Biochemist: The target is a bacterial DUF5655 domain-containing protein, with this sequence: MRSIVEYLERVQILIKELSRVEIERYEEQVLSEERGNLRIRLRFFDNSLLEISEAIHIMKETFTWLSYRYHYQNPDGSIIFRYDNTPHHPDVDTYPDHKHVGESVINAARPGIEKVLSEVKEHIKSKG

The starting design is an 82-residue minibinder: MRADYRVTFRFENGTVVTEDFPGIDPDDLRRELARIVARVPGSPHVRVPEQVPLPARLFSHTVPVTDDGEEVRITIDIERID

Modelled complex:
């Protein structure tokens, strides 16, 4: 994968293949061949919500996520999990990368959109 | 799936062009967008992704284009209005 446009197109395919989900917001910005922003808001059939935000820099085939946030919540707005790299938790081993599970913060590397979608699907499946 | 869409082109110089597409499916809308984009100055640098538009309530795509030797941004907003 060599460009932001190519990456954004692959994300669109991944989201388009989802079933029983409403895409409430799909925002993308191509700043250059190597720089882009992405913001997606997905409402699943059980009314749970996933928000995806990414700021990406590609340099010589190396992807760097300058920032990311994958936030999954119940219909009432309470958090189920969130992955982000906001540097507010210097005590985790994966700093600045971390995961919120409810009110707890634990070690986690960036999972990527595909893994986050799988985790959401597993959460929904476990409720039913 | 067919829906009603409002497409807004926002140019960095402040120009805004809006058009409604009632009862259109996403593939037909993509073809209409490609035709419109082809008429924009500097359009050879603008790529309409094959998978756009998605059937989203709000889709927004911002891309740089070249106009008279200057790089400017355009934003394409696609909103479901049904």
């Amino acid at each position: 994968m060599r460009s932001i446009v190519e990456y954004l197109e692959r994300v669109q395919i991944l989201i388009k293949e989802l079933s029983r989900v409403e895409i409430e917001r799909y925002e993308e910005q191509v700043l250059s061949e190597e720089r882009g922003n992405l913001r997606i808001r997905l409402r699943f059939f059980d009314n749970s919500l996933l928000e995806i935000s990414e700021a990406i820099h590609i340099m010589k085939e190396t992807f760097t996520w300058l920032s990311y946030r994958y936030h999954y919540q119940n219909p009432d707005g309470s958090i189920i999990f969130r992955y982000d790299n906001t540097p507010h938790h210097p005590d985790v081993d994966t700093y600045p990368d971390h995961k919120h599970v409810g009110e707890s913060v634990i070690n986690a590397a960036r999972p990527g959109i595909e893994k986050v979608l799988s985790e959401v699907k597993e959460h929904i499946k476990s409720k039913g | 799936m067919r829906a009603d869409y409002r497409v807004t082109f926002r140019f960095e110089n402040g120009t805004v062009v809006t058009e409604d597409f009632p009862g259109i499916d996403p593939d037909d809308l993509r073809r209409e967008l490609a035709r419109i984009v082809a008429r924009v100055p500097g359009s050879p640098h603008v790529r309409v992704p094959e998978q756009v538009p998605l059937p989203a309530r709000l889709f927004s795509h911002t891309v740089p284009v070249t106009d008279d030797g200057e790089e400017v941004r355009i934003t394409i907003d696609i909103e479901r209005i049904d």

How does it sit?

Structural biologist: Its third strand pairs with a target strand, binder L58, S60 and T62 making backbone hydrogen bonds along target E24 to V30. The preceding loop lies against a target helix, around Q12, I13 and K16. Structures and outcomes are all computed, judged from the predicted interface with nothing measured at the bench.

Biochemist: What do P49H, S60N and H61R do to the binder?

Structural biologist: Together they are predicted to destabilize the complex severely. Loop residue P49 grazes target Q12 and E28, S60 pairs with Y26 and E28, and H61 hydrogen-bonds to E28. The variant has no reliable placement, so I can't apportion blame.

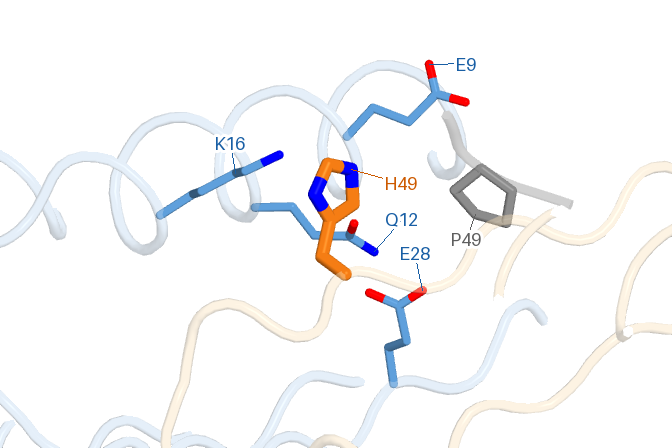
P49H overlaid on the earlier pose near target Q12 and E28, with the old side chain gray, the new one orange and target residues blue. In every panel, a dashed line is a polar contact in that particular model; only those that persist from model to model count as bonds in the text.

Biochemist: And P49K alone?

Structural biologist: The predicted effect is strongly negative, again with no dependable docking. Lysine might seem suited to nearby target E28, but perhaps a long side chain doesn't fit where compact proline sits.

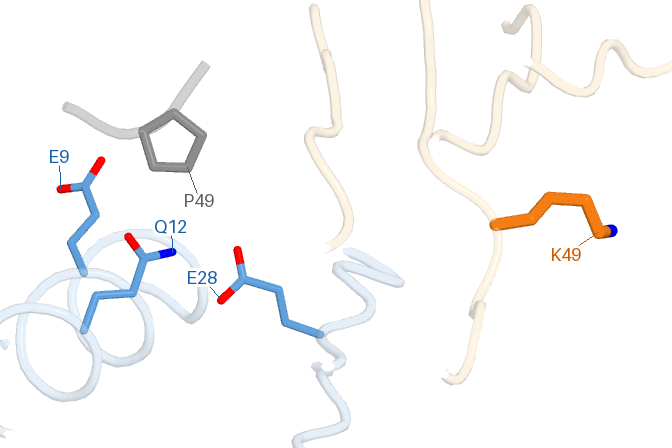
P49K overlaid on the earlier pose beside target E9, Q12 and E28.

Biochemist: What about L29R, L54T and H61Y?

Structural biologist: That design badly underperforms in silico, and its position is uncertain. Binder L29, in the first helix, has no lasting target contact. Threonine offers less hydrophobic surface than L54, which rests on target K16 and Y26, while tyrosine may disturb H61's bond to E28.

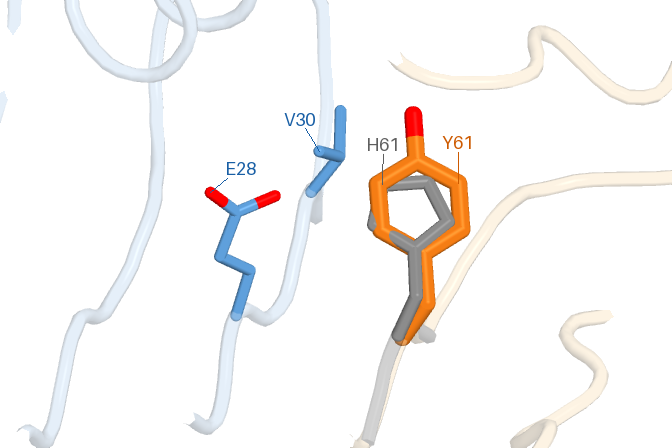
H61Y with target E28 and V30.

Biochemist: Suppose we take P49H, R57K and T62I.

Structural biologist: The effect is predicted to be very negative, leaving no trustworthy arrangement. Lysine keeps the charge R57 uses to salt-bridge target E22, though with less reach, and isoleucine puts a greasier group where T62 meets Q29. P49H could equally be responsible.

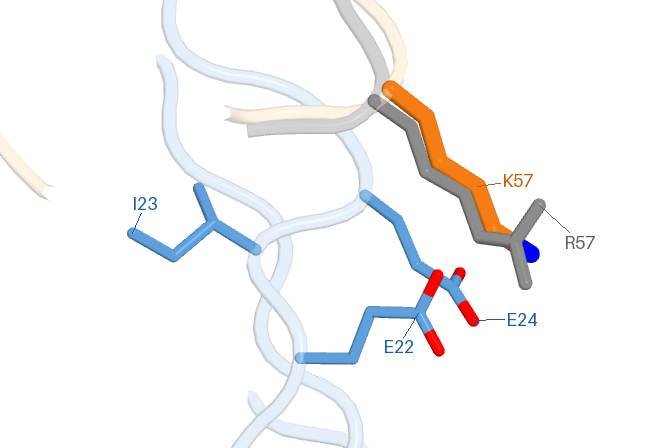
R57K with target E22, I23 and E24.

Biochemist: How does L58F fare?

Structural biologist: It outperforms the start in silico and becomes the current lead. Phenylalanine keeps leucine's backbone bonds to target E24 and Y26 and adds packing against R25 and E27. Its flat ring probably covers the carbon stems of those charged side chains.

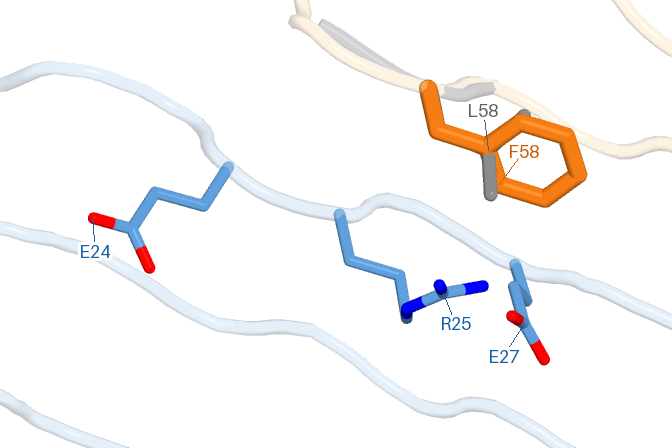
L58F with target E24, R25 and E27.

Biochemist: On that lead, what of E50W, F59L and S60Y?

Structural biologist: They are predicted to destabilize the complex greatly, and no clear docking emerges. Binder E50 has no persistent contact, but leucine removes the F59 ring lying against target Y26, and tyrosine may crowd the spot where S60 meets E27.

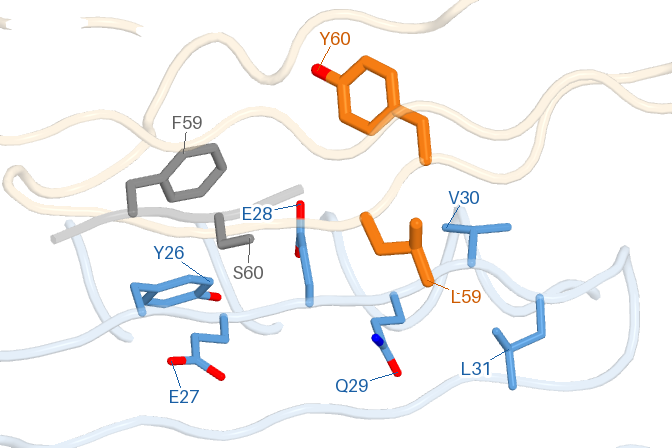
F59L and S60Y overlaid on the earlier pose along target Y26 to L31.

Biochemist: And R30F, F58Y and F59R?

Structural biologist: This design falls far below the current lead in silico and can't be placed reliably. R30F removes a positive charge near target K16, and F58Y adds only a hydroxyl. I suspect F59R, which trades the ring against Y26 for a charge, but it isn't isolated.

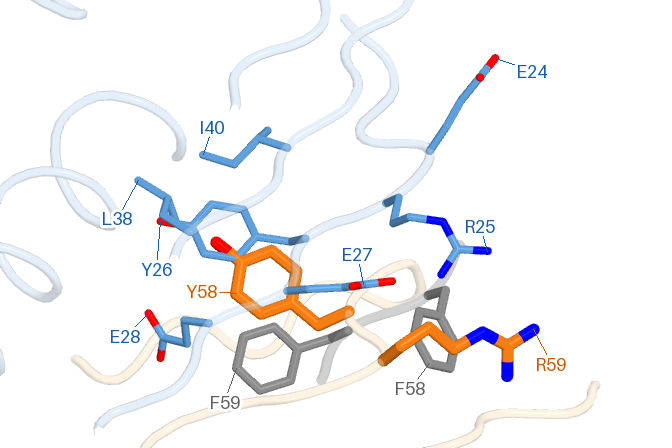
F58Y and F59R overlaid on the earlier pose near target E24 to E28, L38 and I40.

Biochemist: What happens with P49S, P55N and T62S?

Structural biologist: The predicted effect is positive, and all three carry forward. Small, polar S49 hydrogen-bonds to target Q12, which proline only brushes. N55 still skims I23, and S62 keeps threonine's contacts. Binder P53 now meets Q12, F59 reaches E28 and R73 bonds to V30's backbone, while F58's bond to E24 and H61's packing on E28 lapse. The credit belongs to the set.

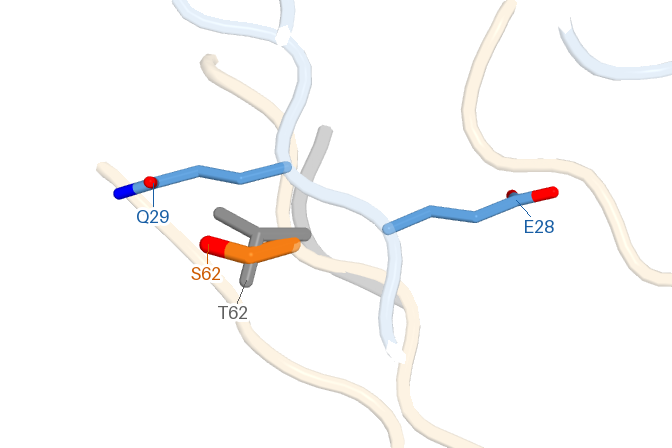
T62S with target E28 and Q29.

Biochemist: How about V46I, H61N and D82N?

Structural biologist: They underperform the current lead in silico. Binder positions 46 and 82 make no regular contact before or after, and N61 keeps the hydrogen bond to target E28. F59 loses its packing against E28, which may contribute.

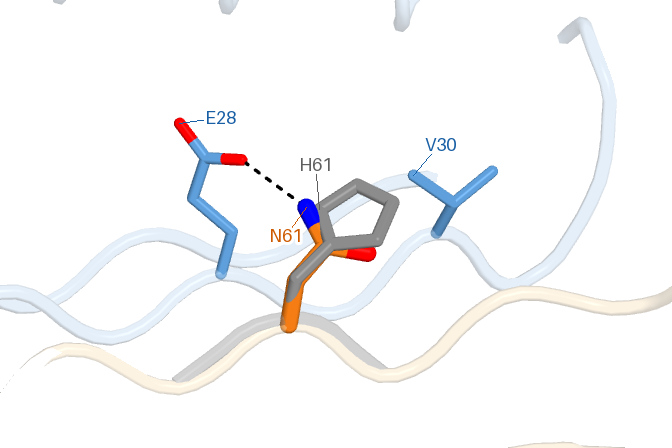
H61N with target E28 and V30.

Biochemist: Take E50Q, F58N and S62D.

Structural biologist: Severe destabilization is predicted, without a credible docked structure. Binder E50 bonds to target K16 through its backbone, which glutamine could also do. More suspect are losing the F58 ring over R25 and E27, and putting aspartate near acidic E28.

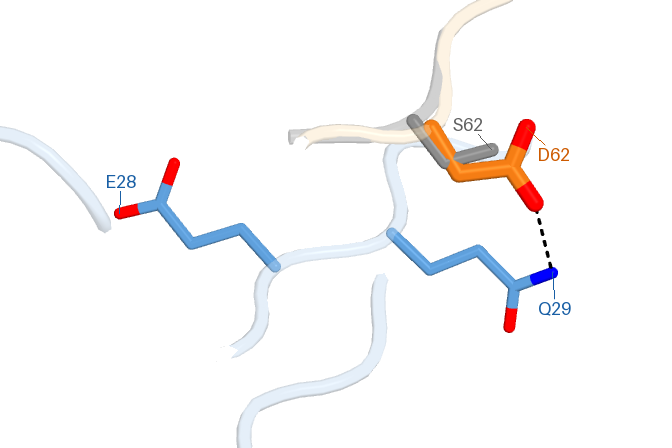
S62D with target E28 and Q29.

Biochemist: What do E50A, A56R and F59E give?

Structural biologist: A large negative predicted effect, with the binder's location unresolved. Arginine may be too big where A56 nestles against target I23, and glutamate replaces F59's packing on Y26 and E28 with a charge that could repel E28.

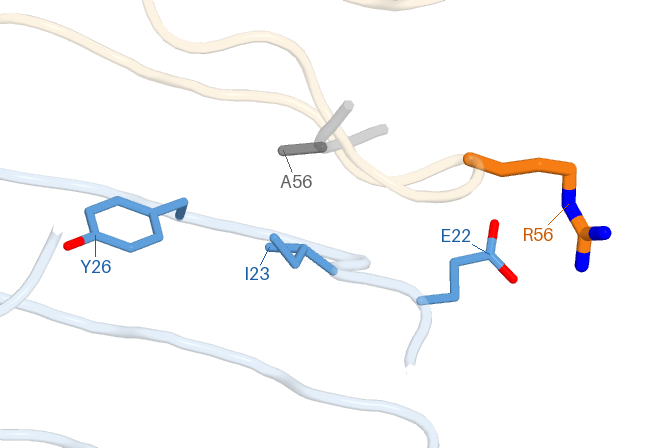
A56R overlaid on the earlier pose by target E22, I23 and Y26.

Biochemist: And H45L, Q51I and S60F?

Structural biologist: They underperform heavily in silico, giving no firm placement. Binder H45 hardly reaches target V5, and Q51 leans on I13. Like S60Y, S60F puts a ring in the middle of the paired strand, though neither comes alone.

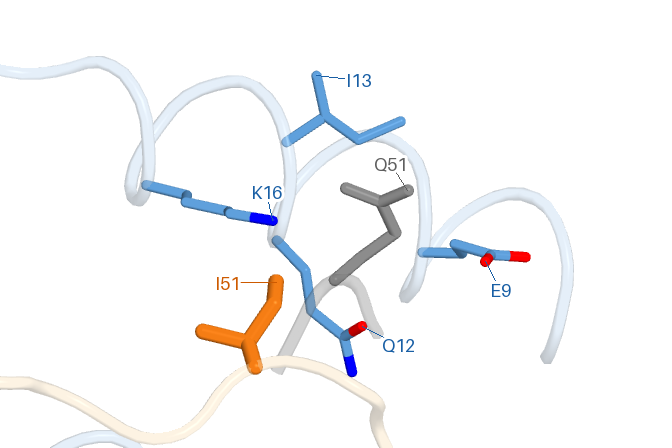
Q51I overlaid on the earlier pose near target E9, Q12, I13 and K16.

Biochemist: What about R47E, E50L and A56V?

Structural biologist: These are predicted to destabilize the complex markedly. Binder R47's salt bridge with target E9 becomes a pair of like charges, a plausible cause. L50 loses the backbone bond to K16, and P53 leaves Q12 and Y26. V56 still contacts I23, and N55 gains a bond to V21's backbone.

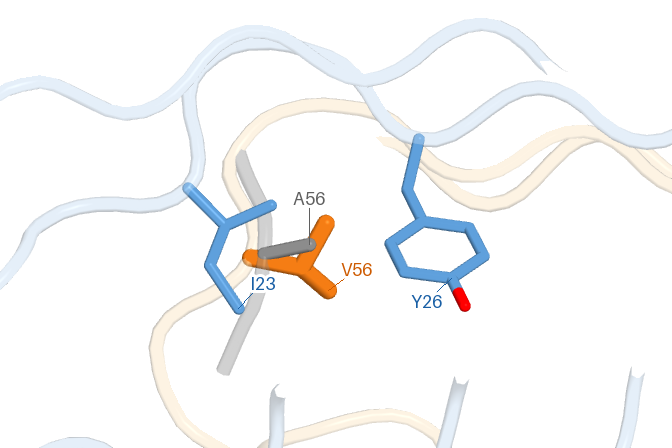
A56V with target I23 and Y26.

Biochemist: How does V63Q do?

Structural biologist: The predicted effect is neutral, so the current lead stays. Glutamine touches target V30 more lightly than valine, and binder S62 loses Q29. F58 regains its bond to E24 and H61 its packing on E28, perhaps evening things out.

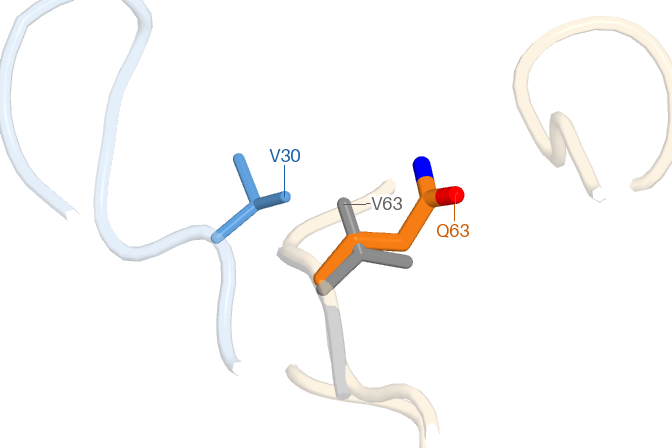
V63Q with target V30.

Biochemist: And V63Q with E50D and Q51N?

Structural biologist: That combination is predicted to stabilize the complex and becomes the current lead. D50 keeps the backbone bond to target K16, while the shorter N51 holds I13 and adds a hydrogen bond to E9. Q63 rests on V30 and H61 packs against E28 again, though the P53 contact with Q12 and the S62 contact with Q29 go. Since V63Q alone is neutral, the loop changes probably matter more.

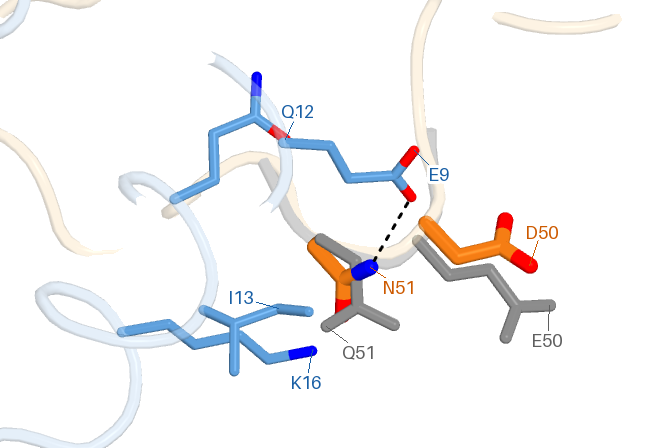
Q51N and E50D with target E9, Q12, I13 and K16.

Biochemist: What does D50N do?

Structural biologist: It matches the current lead in silico and isn't kept. The bond to target K16 fades to a glancing contact, suggesting that neither it nor the negative charge is essential.

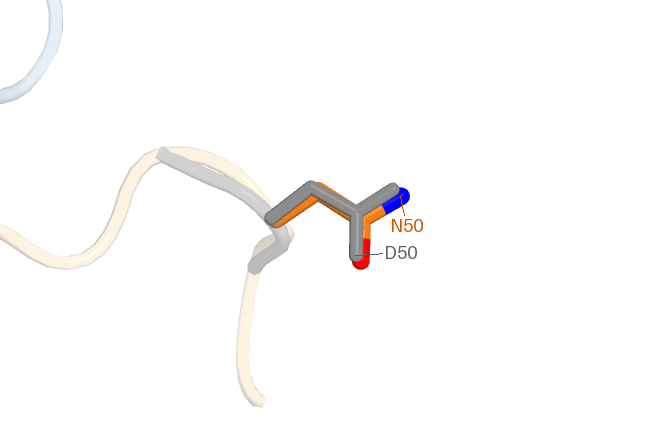
D50N, with no target residue close enough to draw.

Biochemist: And F58Y by itself?

Structural biologist: Predicted stability is about unchanged, so phenylalanine stays. Tyrosine covers target R25 and E27 just the same and keeps the backbone bond to Y26. The ring seems to be what counts.

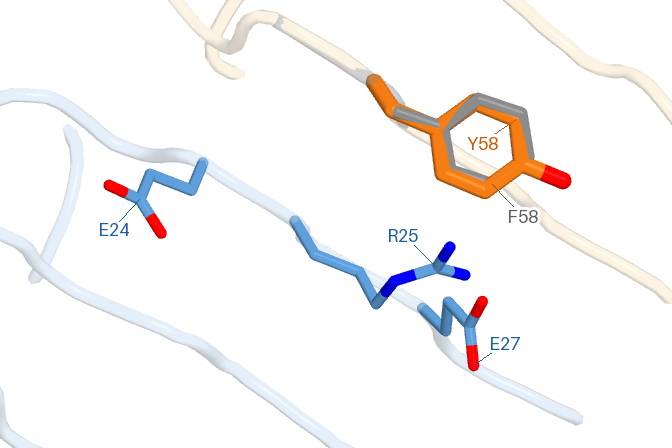
F58Y with target E24, R25 and E27.

Biochemist: What of S49V, N51W and P64T?

Structural biologist: The predicted effect is sharply negative. Valine can't make S49's hydrogen bonds to target E9 and Q12, and tryptophan gives up N51's hold on E9 and I13 to lie against Q12. Binder F59 also loses E28. New backbone bonds, from T64 to V30 and F58 to E24, apparently don't compensate.

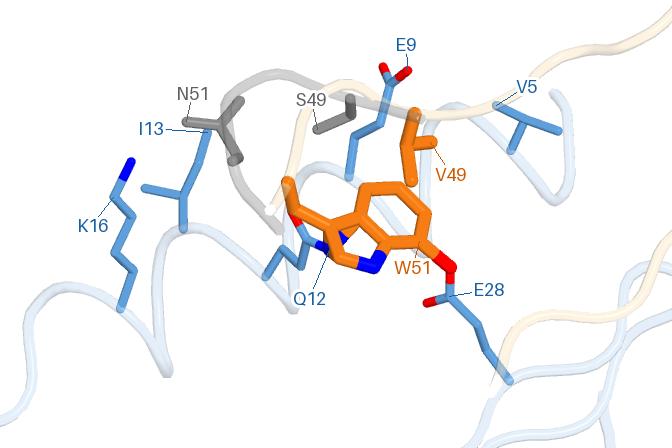
N51W and S49V with target E9, Q12, I13 and E28.

Biochemist: Which design comes out best?

Structural biologist: The one carrying P49S, E50D, Q51N, P55N, L58F, T62S and V63Q. It far outperforms the start in silico, with a confidently predicted interface: MRADYRVTFRFENGTVVTEDFPGIDPDDLRRELARIVARVPGSPHVRVSDNVPLNARFFSHSQPVTDDGEEVRITIDIERID

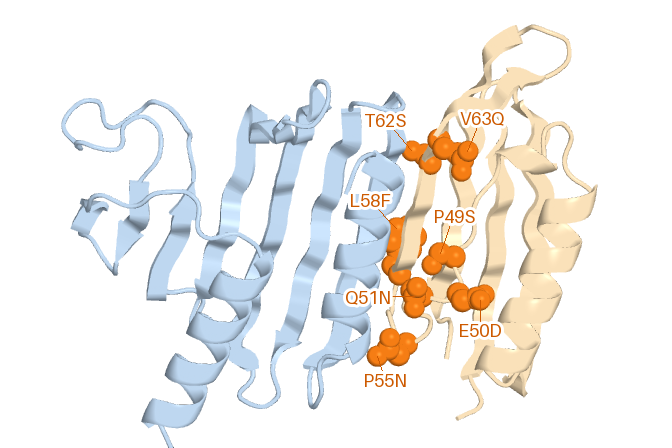
The final complex, with the target pale blue, the binder pale orange and changed side chains as orange spheres.

Biochemist: So what does this target want?

Structural biologist: The predictions favor a strand paired with target Y26, E28 and V30 through binder positions 58, 60 and 62, with an aromatic ring at 58 over R25 and E27. The best design also keeps F59 against Y26, small serines at 60 and 62, H61 bonded to E28, and R57 bridging to E22. Facing the helix, small polar residues at 49 and 51 are favored, hydrogen-bonding to E9 and Q12. Positions 50 and 63 tolerate some change.

The predictions argue against lysine at 49. More tentatively, since these changes come in groups, they disfavor other large residues at 49, rings at 51 or 60, replacing F59, and acidic side chains near target E9 or E28.